# Nanobody mutations against a ricin B lectin domain

The target is a ricin B lectin domain-containing protein from Actinosynnema sp. ALI-1.44.

Target sequence: MADDREVVENGVRGLCLDNSNEKVGDTKQIRVQVWGCHGNDNQRWDLDRDTGEIKQGDLCLDGFSKREGGDVVLWPCNGKEHQKWWRDGKRFRNGANHELCLDADARADVGNGTRVQLYWCRGDDHANQLWFVHDLD

Starting nanobody, numbered sequentially: QVQLQESGGGLVQPGGSLRLSCIASGRTLSGYTIGWFRQVPGKERTFVSGIFWNGGSTYYVNSVKGRFTISRDRAKNTVYLQMNSLKPEDTAVYYCAAQDWLSTKYYWGQGTQVTVSS

This is the structural model for those sequences.
Amino acid sequence: MADDREVVENGVRGLCLDNSNEKVGDTKQIRVQVWGCHGNDNQRWDLDRDTGEIKQGDLCLDGFSKREGGDVVLWPCNGKEHQKWWRDGKRFRNGANHELCLDADARADVGNGTRVQLYWCRGDDHANQLWFVHDLD
Amino acid sequence: QVQLQESGGGLVQPGGSLRLSCIASGRTLSGYTIGWFRQVPGKERTFVSGIFWNGGSTYYVNSVKGRFTISRDRAKNTVYLQMNSLKPEDTAVYYCAAQDWLSTKYYWGQGTQVTVSS
Repeated sequence: MADDREVVENGVRGLCLDNSNEKVGDTKQIRVQVWGCHGNDNQRWDLDRDTGEIKQGDLCLDGFSKREGGDVVLWPCNGKEHQKWWRDGKRFRNGANHELCLDADARADVGNGTRVQLYWCRGDDHANQLWFVHDLD
Repeated sequence: QVQLQESGGGLVQPGGSLRLSCIASGRTLSGYTIGWFRQVPGKERTFVSGIFWNGGSTYYVNSVKGRFTISRDRAKNTVYLQMNSLKPEDTAVYYCAAQDWLSTKYYWGQGTQVTVSS
């Protein structure tokens, strides 16, 4: 009974890309974070190899701010470049600005609830920007 | 395993054109992204352009946008980089690279030299 969705583990091991199910302020944007890996539905992602979208249902991982330090959120899929991600080794580059990467905010210790943001892409020595994809069976 | 072979490099004058080819073998490219990278001696390889094999979405760094065009021929398992309006700054070894989108591993070609000079 294979689940074709993936878990996306951060280079700070034991933490996974996580739908917080919490809205950002008064918006309909859903906050994205890292959290201890558990494999429940809010940590299972549909990685669309045709489009570069990273999805849960009809929601897409979205770097709409297009700037370093801006939140990455879940938002209805709209086909825009900021909802597309390019896999570059261990990093995901945002489609609207290829110099910005999916990043767990490391200004404090990276742990449960750490926000996920856009930030300037760095090297393999910056674990908080590295991501590992695992199958769930 | 994916095996990649580049061709089409050479010497060209500024303003000229070249078309690079990257032929893949060993397995299908379904689920892969295919990219072109370039390397100047003493510096790291840098991304130039890429394409999602199945969906055909393309990516370009700003310095080549409008001058380079990436495309693929799915029947021939081949990716092309059409390079127009070449500048001396484009001089580099060009590498084709493939990555399964779910993996961290690149498969690299051997490289092809592009030299833009009078």

Nothing here was measured: all structures and effects on binding are computed predictions.

## CDR2 and CDR3 contacts

Q: What does aspartate in place of the binder's Gly55 do?

A: The design is predicted to bind worse. Glycine grazes target Asp50 from CDR2, and aspartate also brushes target Lys84. Neighbouring negative charges may repel.

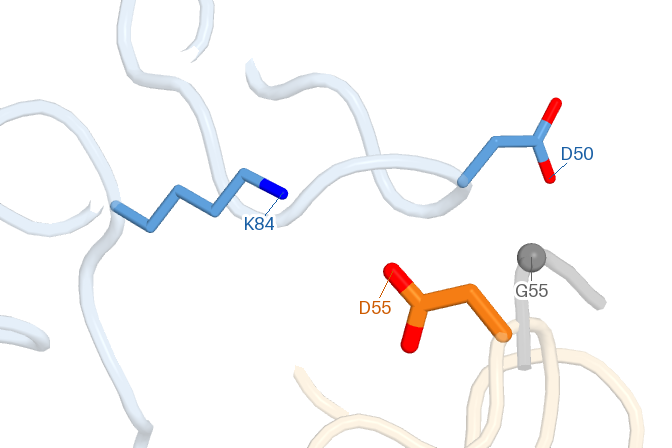
Aspartate at binder position 55 with target Asp50 and Lys84; close-ups show old side chains gray, new ones orange and target residues blue. In every panel, a dashed line is a polar contact in that particular model; the discussion ignores those that don't recur across predictions.

Q: How does isoleucine in place of Leu102, in the binder's CDR3, fare?

A: Predicted affinity is about unchanged. Leucine rests against target Glu6 and Val133, whereas isoleucine meets target Arg49, perhaps an even trade.

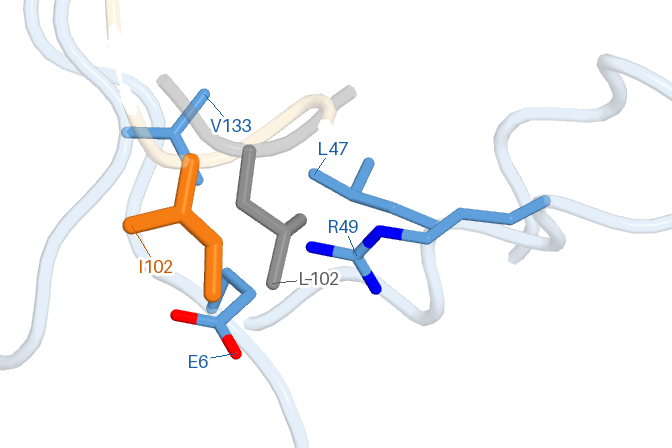
Isoleucine at binder position 102 with target Glu6, Leu47, Arg49 and Val133.

Q: What about serine in place of the binder's Gly55?

A: Predicted binding holds steady. Like glycine, serine only skims target Asp50. Its tolerance suggests that aspartate's charge or extra size was the problem.

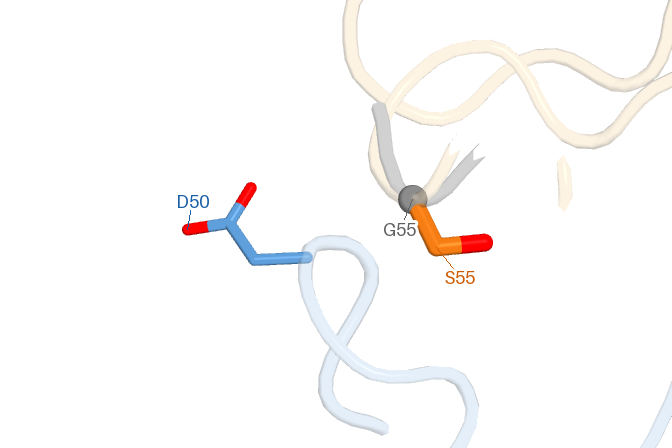
Serine at binder position 55 with target Asp50, the old binder overlaid on the new pose.

Q: What follows from tryptophan in place of the binder's Ser103?

A: It is predicted to weaken binding. Both side chains make only glancing contact with target Arg87 and Gly89, so the large ring apparently finds no pocket.

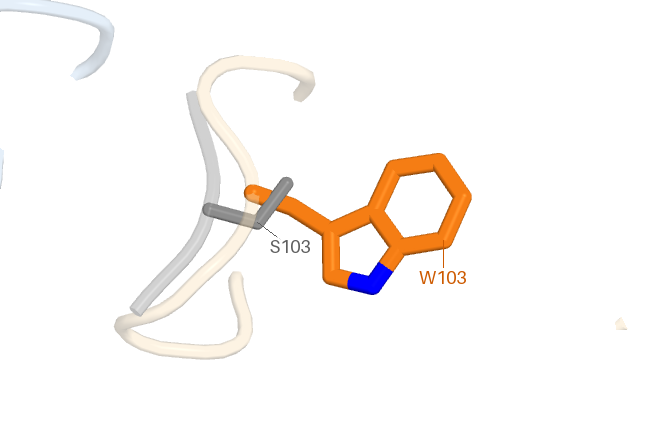
Tryptophan at binder position 103, with no target residue close enough to draw.

Q: How does leucine in place of the binder's Asp100 compare?

A: Predicted affinity is lower. Aspartate forms a salt bridge with target Arg49, while the leucine design cannot be placed reliably. A hydrophobic side chain may suit this CDR3 position poorly.

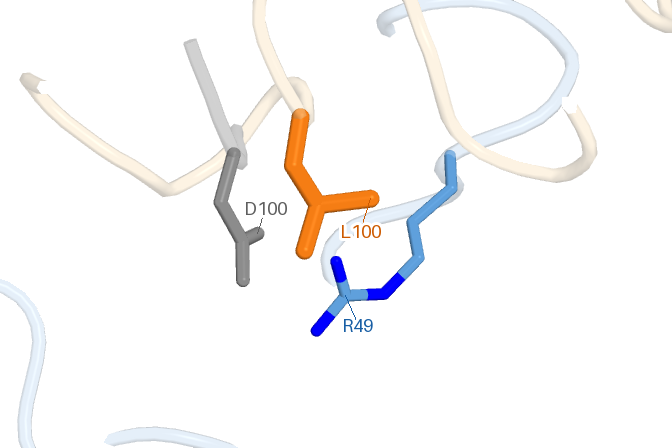
Leucine at binder position 100 with target Arg49.

Q: What does serine in place of the binder's Tyr59 do?

A: Predicted affinity hardly moves. This CDR2 tyrosine lies against target Trp86, Gly95 and His98. Serine still touches Trp86 and hydrogen-bonds to His98, which may offset the missing ring.

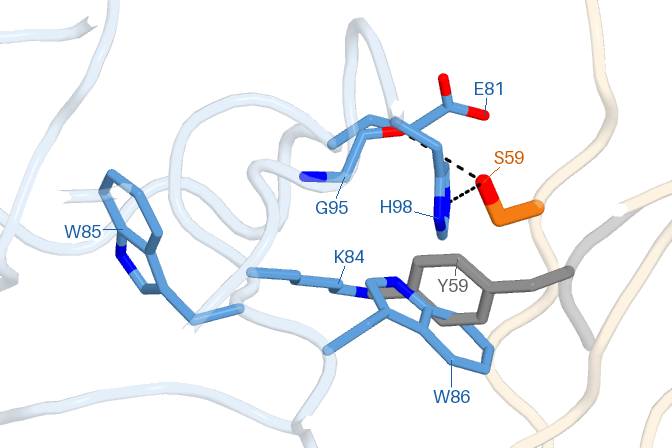
Serine at binder position 59 with target residues including Trp86, Gly95 and His98.

Q: What about threonine in place of Ser103 together with lysine in place of Tyr106, both in the binder's CDR3?

A: The pair is predicted to bind about as well as the running best. Threonine merely brushes target Lys90, and lysine gives up tyrosine's packing and hydrogen bonds with target Asp88 and Gly89. New hydrogen bonds elsewhere, such as binder Ser57 to target Lys84, may compensate.

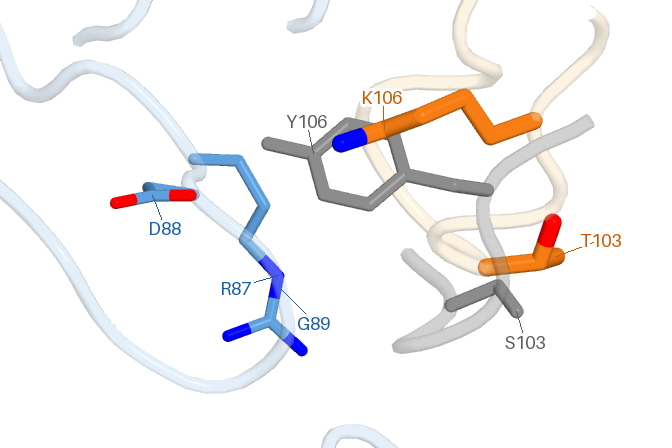
Threonine at binder position 103 and lysine at 106 with target Arg87, Asp88 and Gly89.

## CDR3 near target Val133

Q: How does tryptophan in place of the binder's Leu102 fare?

A: This design is predicted to bind worse. Tryptophan keeps target Glu6 and Val133 and adds Leu47 and Arg49, so the contacts alone do not explain the loss.

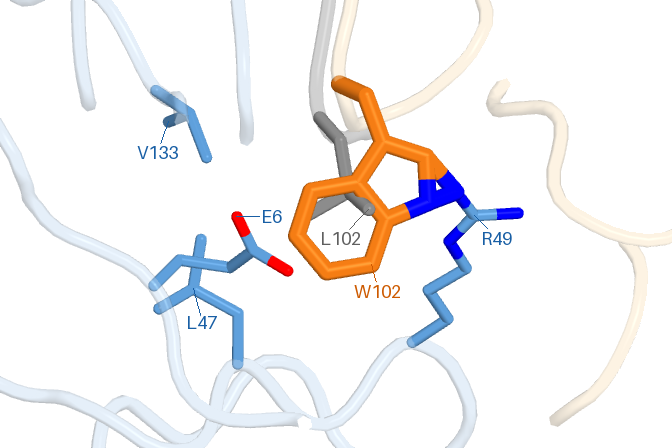
Tryptophan at binder position 102 with target Glu6, Leu47, Arg49 and Val133.

Q: And phenylalanine in place of the binder's Leu102?

A: Predicted binding stays level, and the starting design remains the running best. Phenylalanine reaches the same target residues as tryptophan, suggesting that the site accommodates its smaller ring more easily.

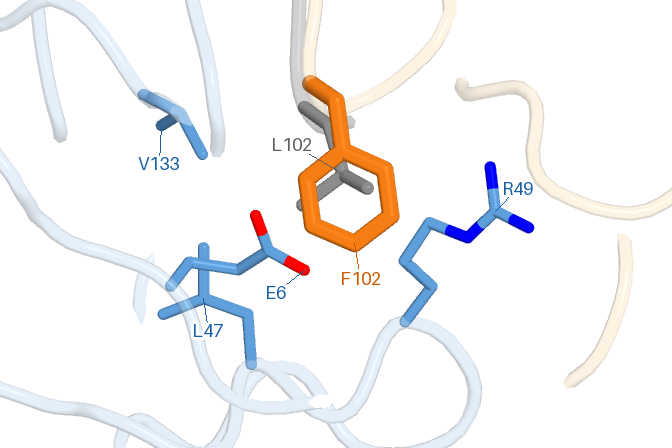
Phenylalanine at binder position 102 with target Glu6, Leu47, Arg49 and Val133.

Q: What follows from proline in place of the binder's Leu102 with arginine in place of its Ser103?

A: The pair is predicted to strengthen binding greatly and becomes the running best. Proline nestles against target Leu47 and Val133, and its backbone hydrogen-bonds to target Arg87. Where serine hardly engaged, arginine forms a salt bridge with target Glu6 and a hydrogen bond to the Val133 backbone, despite lying near the target's positive Arg49. Loop stiffening and charge pairing could both help, but neither mutation is tested alone.

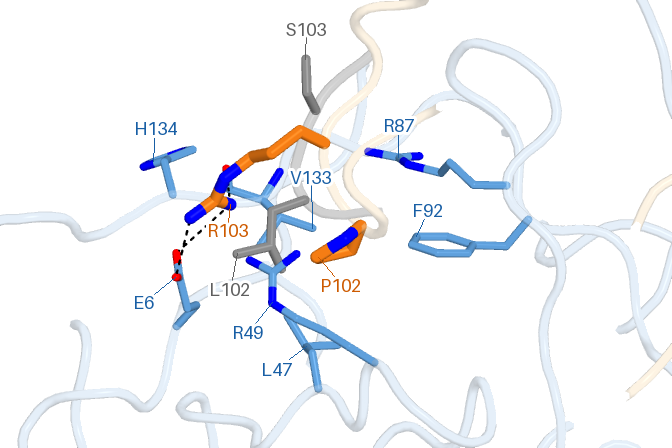
Proline at binder position 102 and arginine at 103 with target residues including Glu6, Leu47, Arg87 and Val133.

## Around target Trp86 and Arg87

Q: On this new running best, what does serine in place of the binder's Tyr59 do?

A: Predicted affinity is essentially the same. Serine again trades tyrosine's wider packing for a hydrogen bond to target His98 while still touching Trp86. Tyrosine stays.

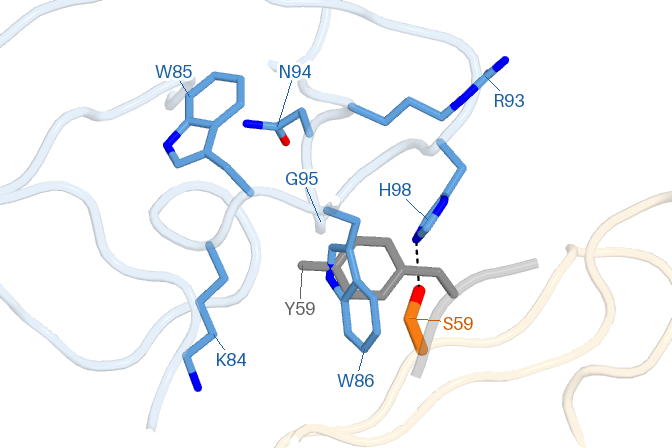
Serine at binder position 59 with target residues including Lys84, Trp86 and His98.

Q: How does tryptophan in place of the binder's Thr104 compare?

A: It lowers predicted affinity. This CDR3 threonine sits against target Gly89 and Lys90, and tryptophan extends to Phe132 as well. Its bulk may strain the loop's fit.

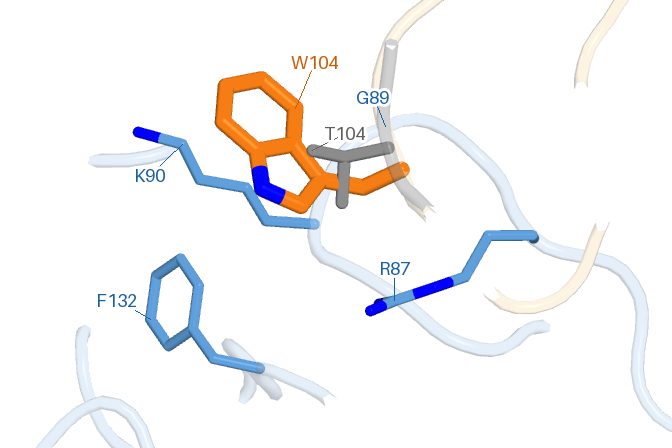
Tryptophan at binder position 104 with target Arg87, Gly89, Lys90 and Phe132.

Q: What about asparagine in place of the binder's Tyr59?

A: The design is predicted to bind better, and the mutation is carried forward. Asparagine keeps target Trp86, leaves Gly95 and hydrogen-bonds to His98, while binder Phe47 shifts from Trp86 to His98. Serine made the same contacts without a gain, so the amide's reach or geometry may matter.

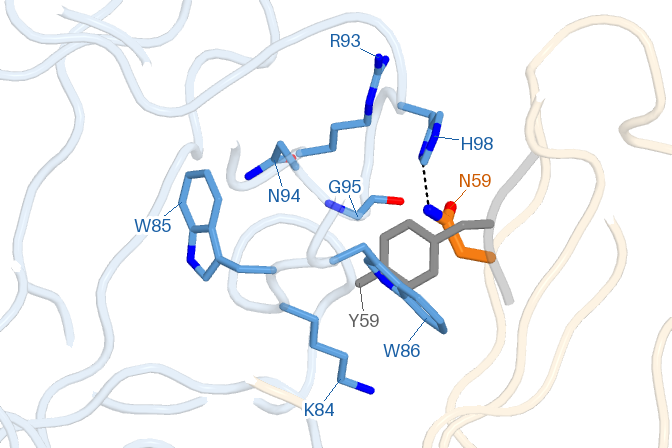
Asparagine at binder position 59 with target residues including Lys84, Trp86 and His98.

## CDR3 between target Arg49 and Gly89

Q: What does serine in place of the binder's Asp100 do?

A: Predicted affinity is higher, making this the running best. The salt bridge to target Arg49 disappears and serine makes no lasting target contact, so contacts do not explain the gain. Given leucine's result on the starting design, a small polar residue may simply suit the loop.

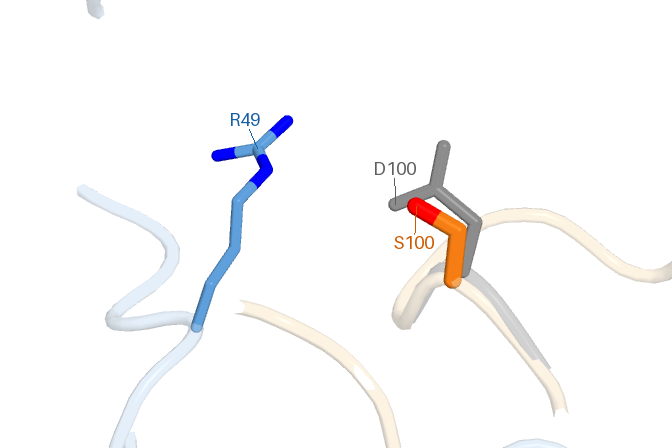
Serine at binder position 100 with target Arg49.

Q: How does tyrosine in place of the binder's Thr104 fare?

A: It is predicted to bind far worse. Threonine now touches target Arg87 and Gly89, and tyrosine adds Lys90 and Phe132. However, binder Thr33 loses target Trp86, and binder Gln99 loses its hydrogen bond to the Arg87 backbone. As with tryptophan, a large ring may disturb the fit.

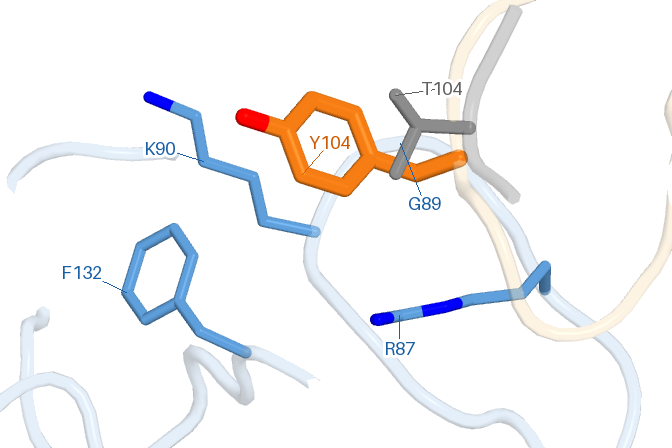
Tyrosine at binder position 104 with target Arg87, Gly89, Lys90 and Phe132.

Q: What follows from lysine in place of the binder's Asn54 with valine in place of its Trp101?

A: Predicted affinity is much lower. In the running best, Asn54 in CDR2 hydrogen-bonds to target Asp50. Trp101 in CDR3 lies among target Leu47, Asp48, Arg49, Gly52 and Phe92 and hydrogen-bonds to the Trp85 backbone. The mutated design has no dependable pose, and this result cannot apportion the loss.

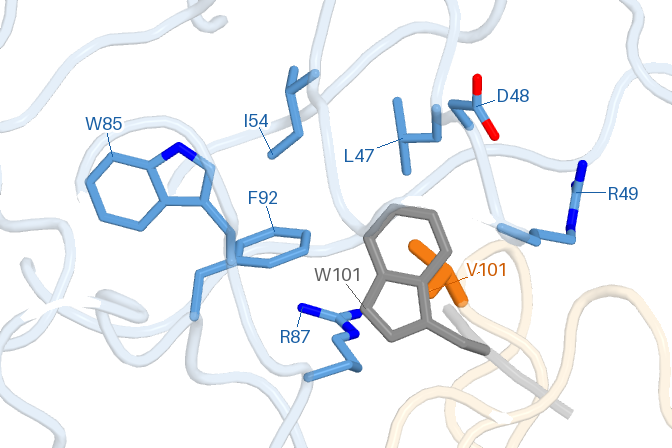
Valine at binder position 101 with target residues including Leu47, Arg49, Trp85 and Phe92.

Q: And valine in place of the binder's Trp101 alone?

A: This too is predicted to weaken binding sharply. Valine reaches only target Arg49, through packing and a backbone hydrogen bond, and binder Pro102 loses target Phe92. Valine is probably too small to fill tryptophan's pocket. That could account for the preceding result, leaving lysine's own effect unknown.

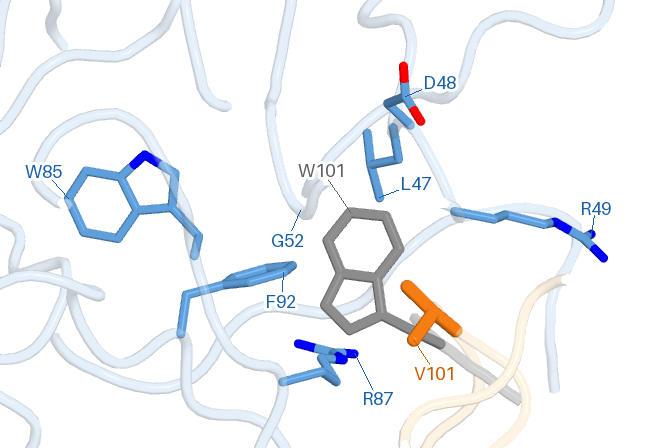
Valine at binder position 101 with target residues including Leu47, Arg49, Gly52 and Phe92.

## The whole interface

The best design carries asparagine in place of Tyr59, serine in place of Asp100, proline in place of Leu102 and arginine in place of Ser103. It is predicted to bind far better than the start, with a confidently modelled interface.

Final sequence: QVQLQESGGGLVQPGGSLRLSCIASGRTLSGYTIGWFRQVPGKERTFVSGIFWNGGSTNYVNSVKGRFTISRDRAKNTVYLQMNSLKPEDTAVYYCAAQSWPRTKYYWGQGTQVTVSS

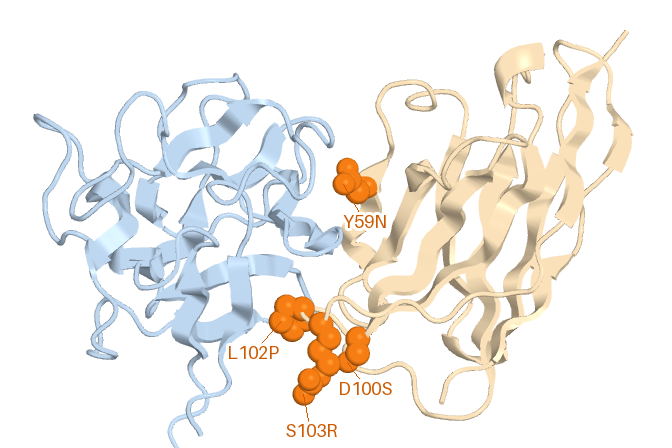
The final complex, with the target pale blue, the binder pale orange and mutated side chains as orange spheres.

The predictions favor tryptophan at binder position 101, filling the pocket by target Leu47, Arg49 and Phe92, followed by proline at 102 and arginine at 103. That pair is supported only as a unit, and Arg103's contacts do not persist in the final model. Small polar residues are preferred on either side: serine at 100 and threonine at 104.

In CDR2, the predictions favor asparagine at 59, touching target Trp86 and hydrogen-bonding to His98, and glycine or serine at 55 beside target Asp50. Binder Thr33 and Phe52 also cover Trp86, though neither is varied.

They argue against valine at 101, leucine at 100, aspartate at 55, tryptophan at 102 or 103, and large aromatics at 104. Touching more of this target does not by itself raise predicted affinity.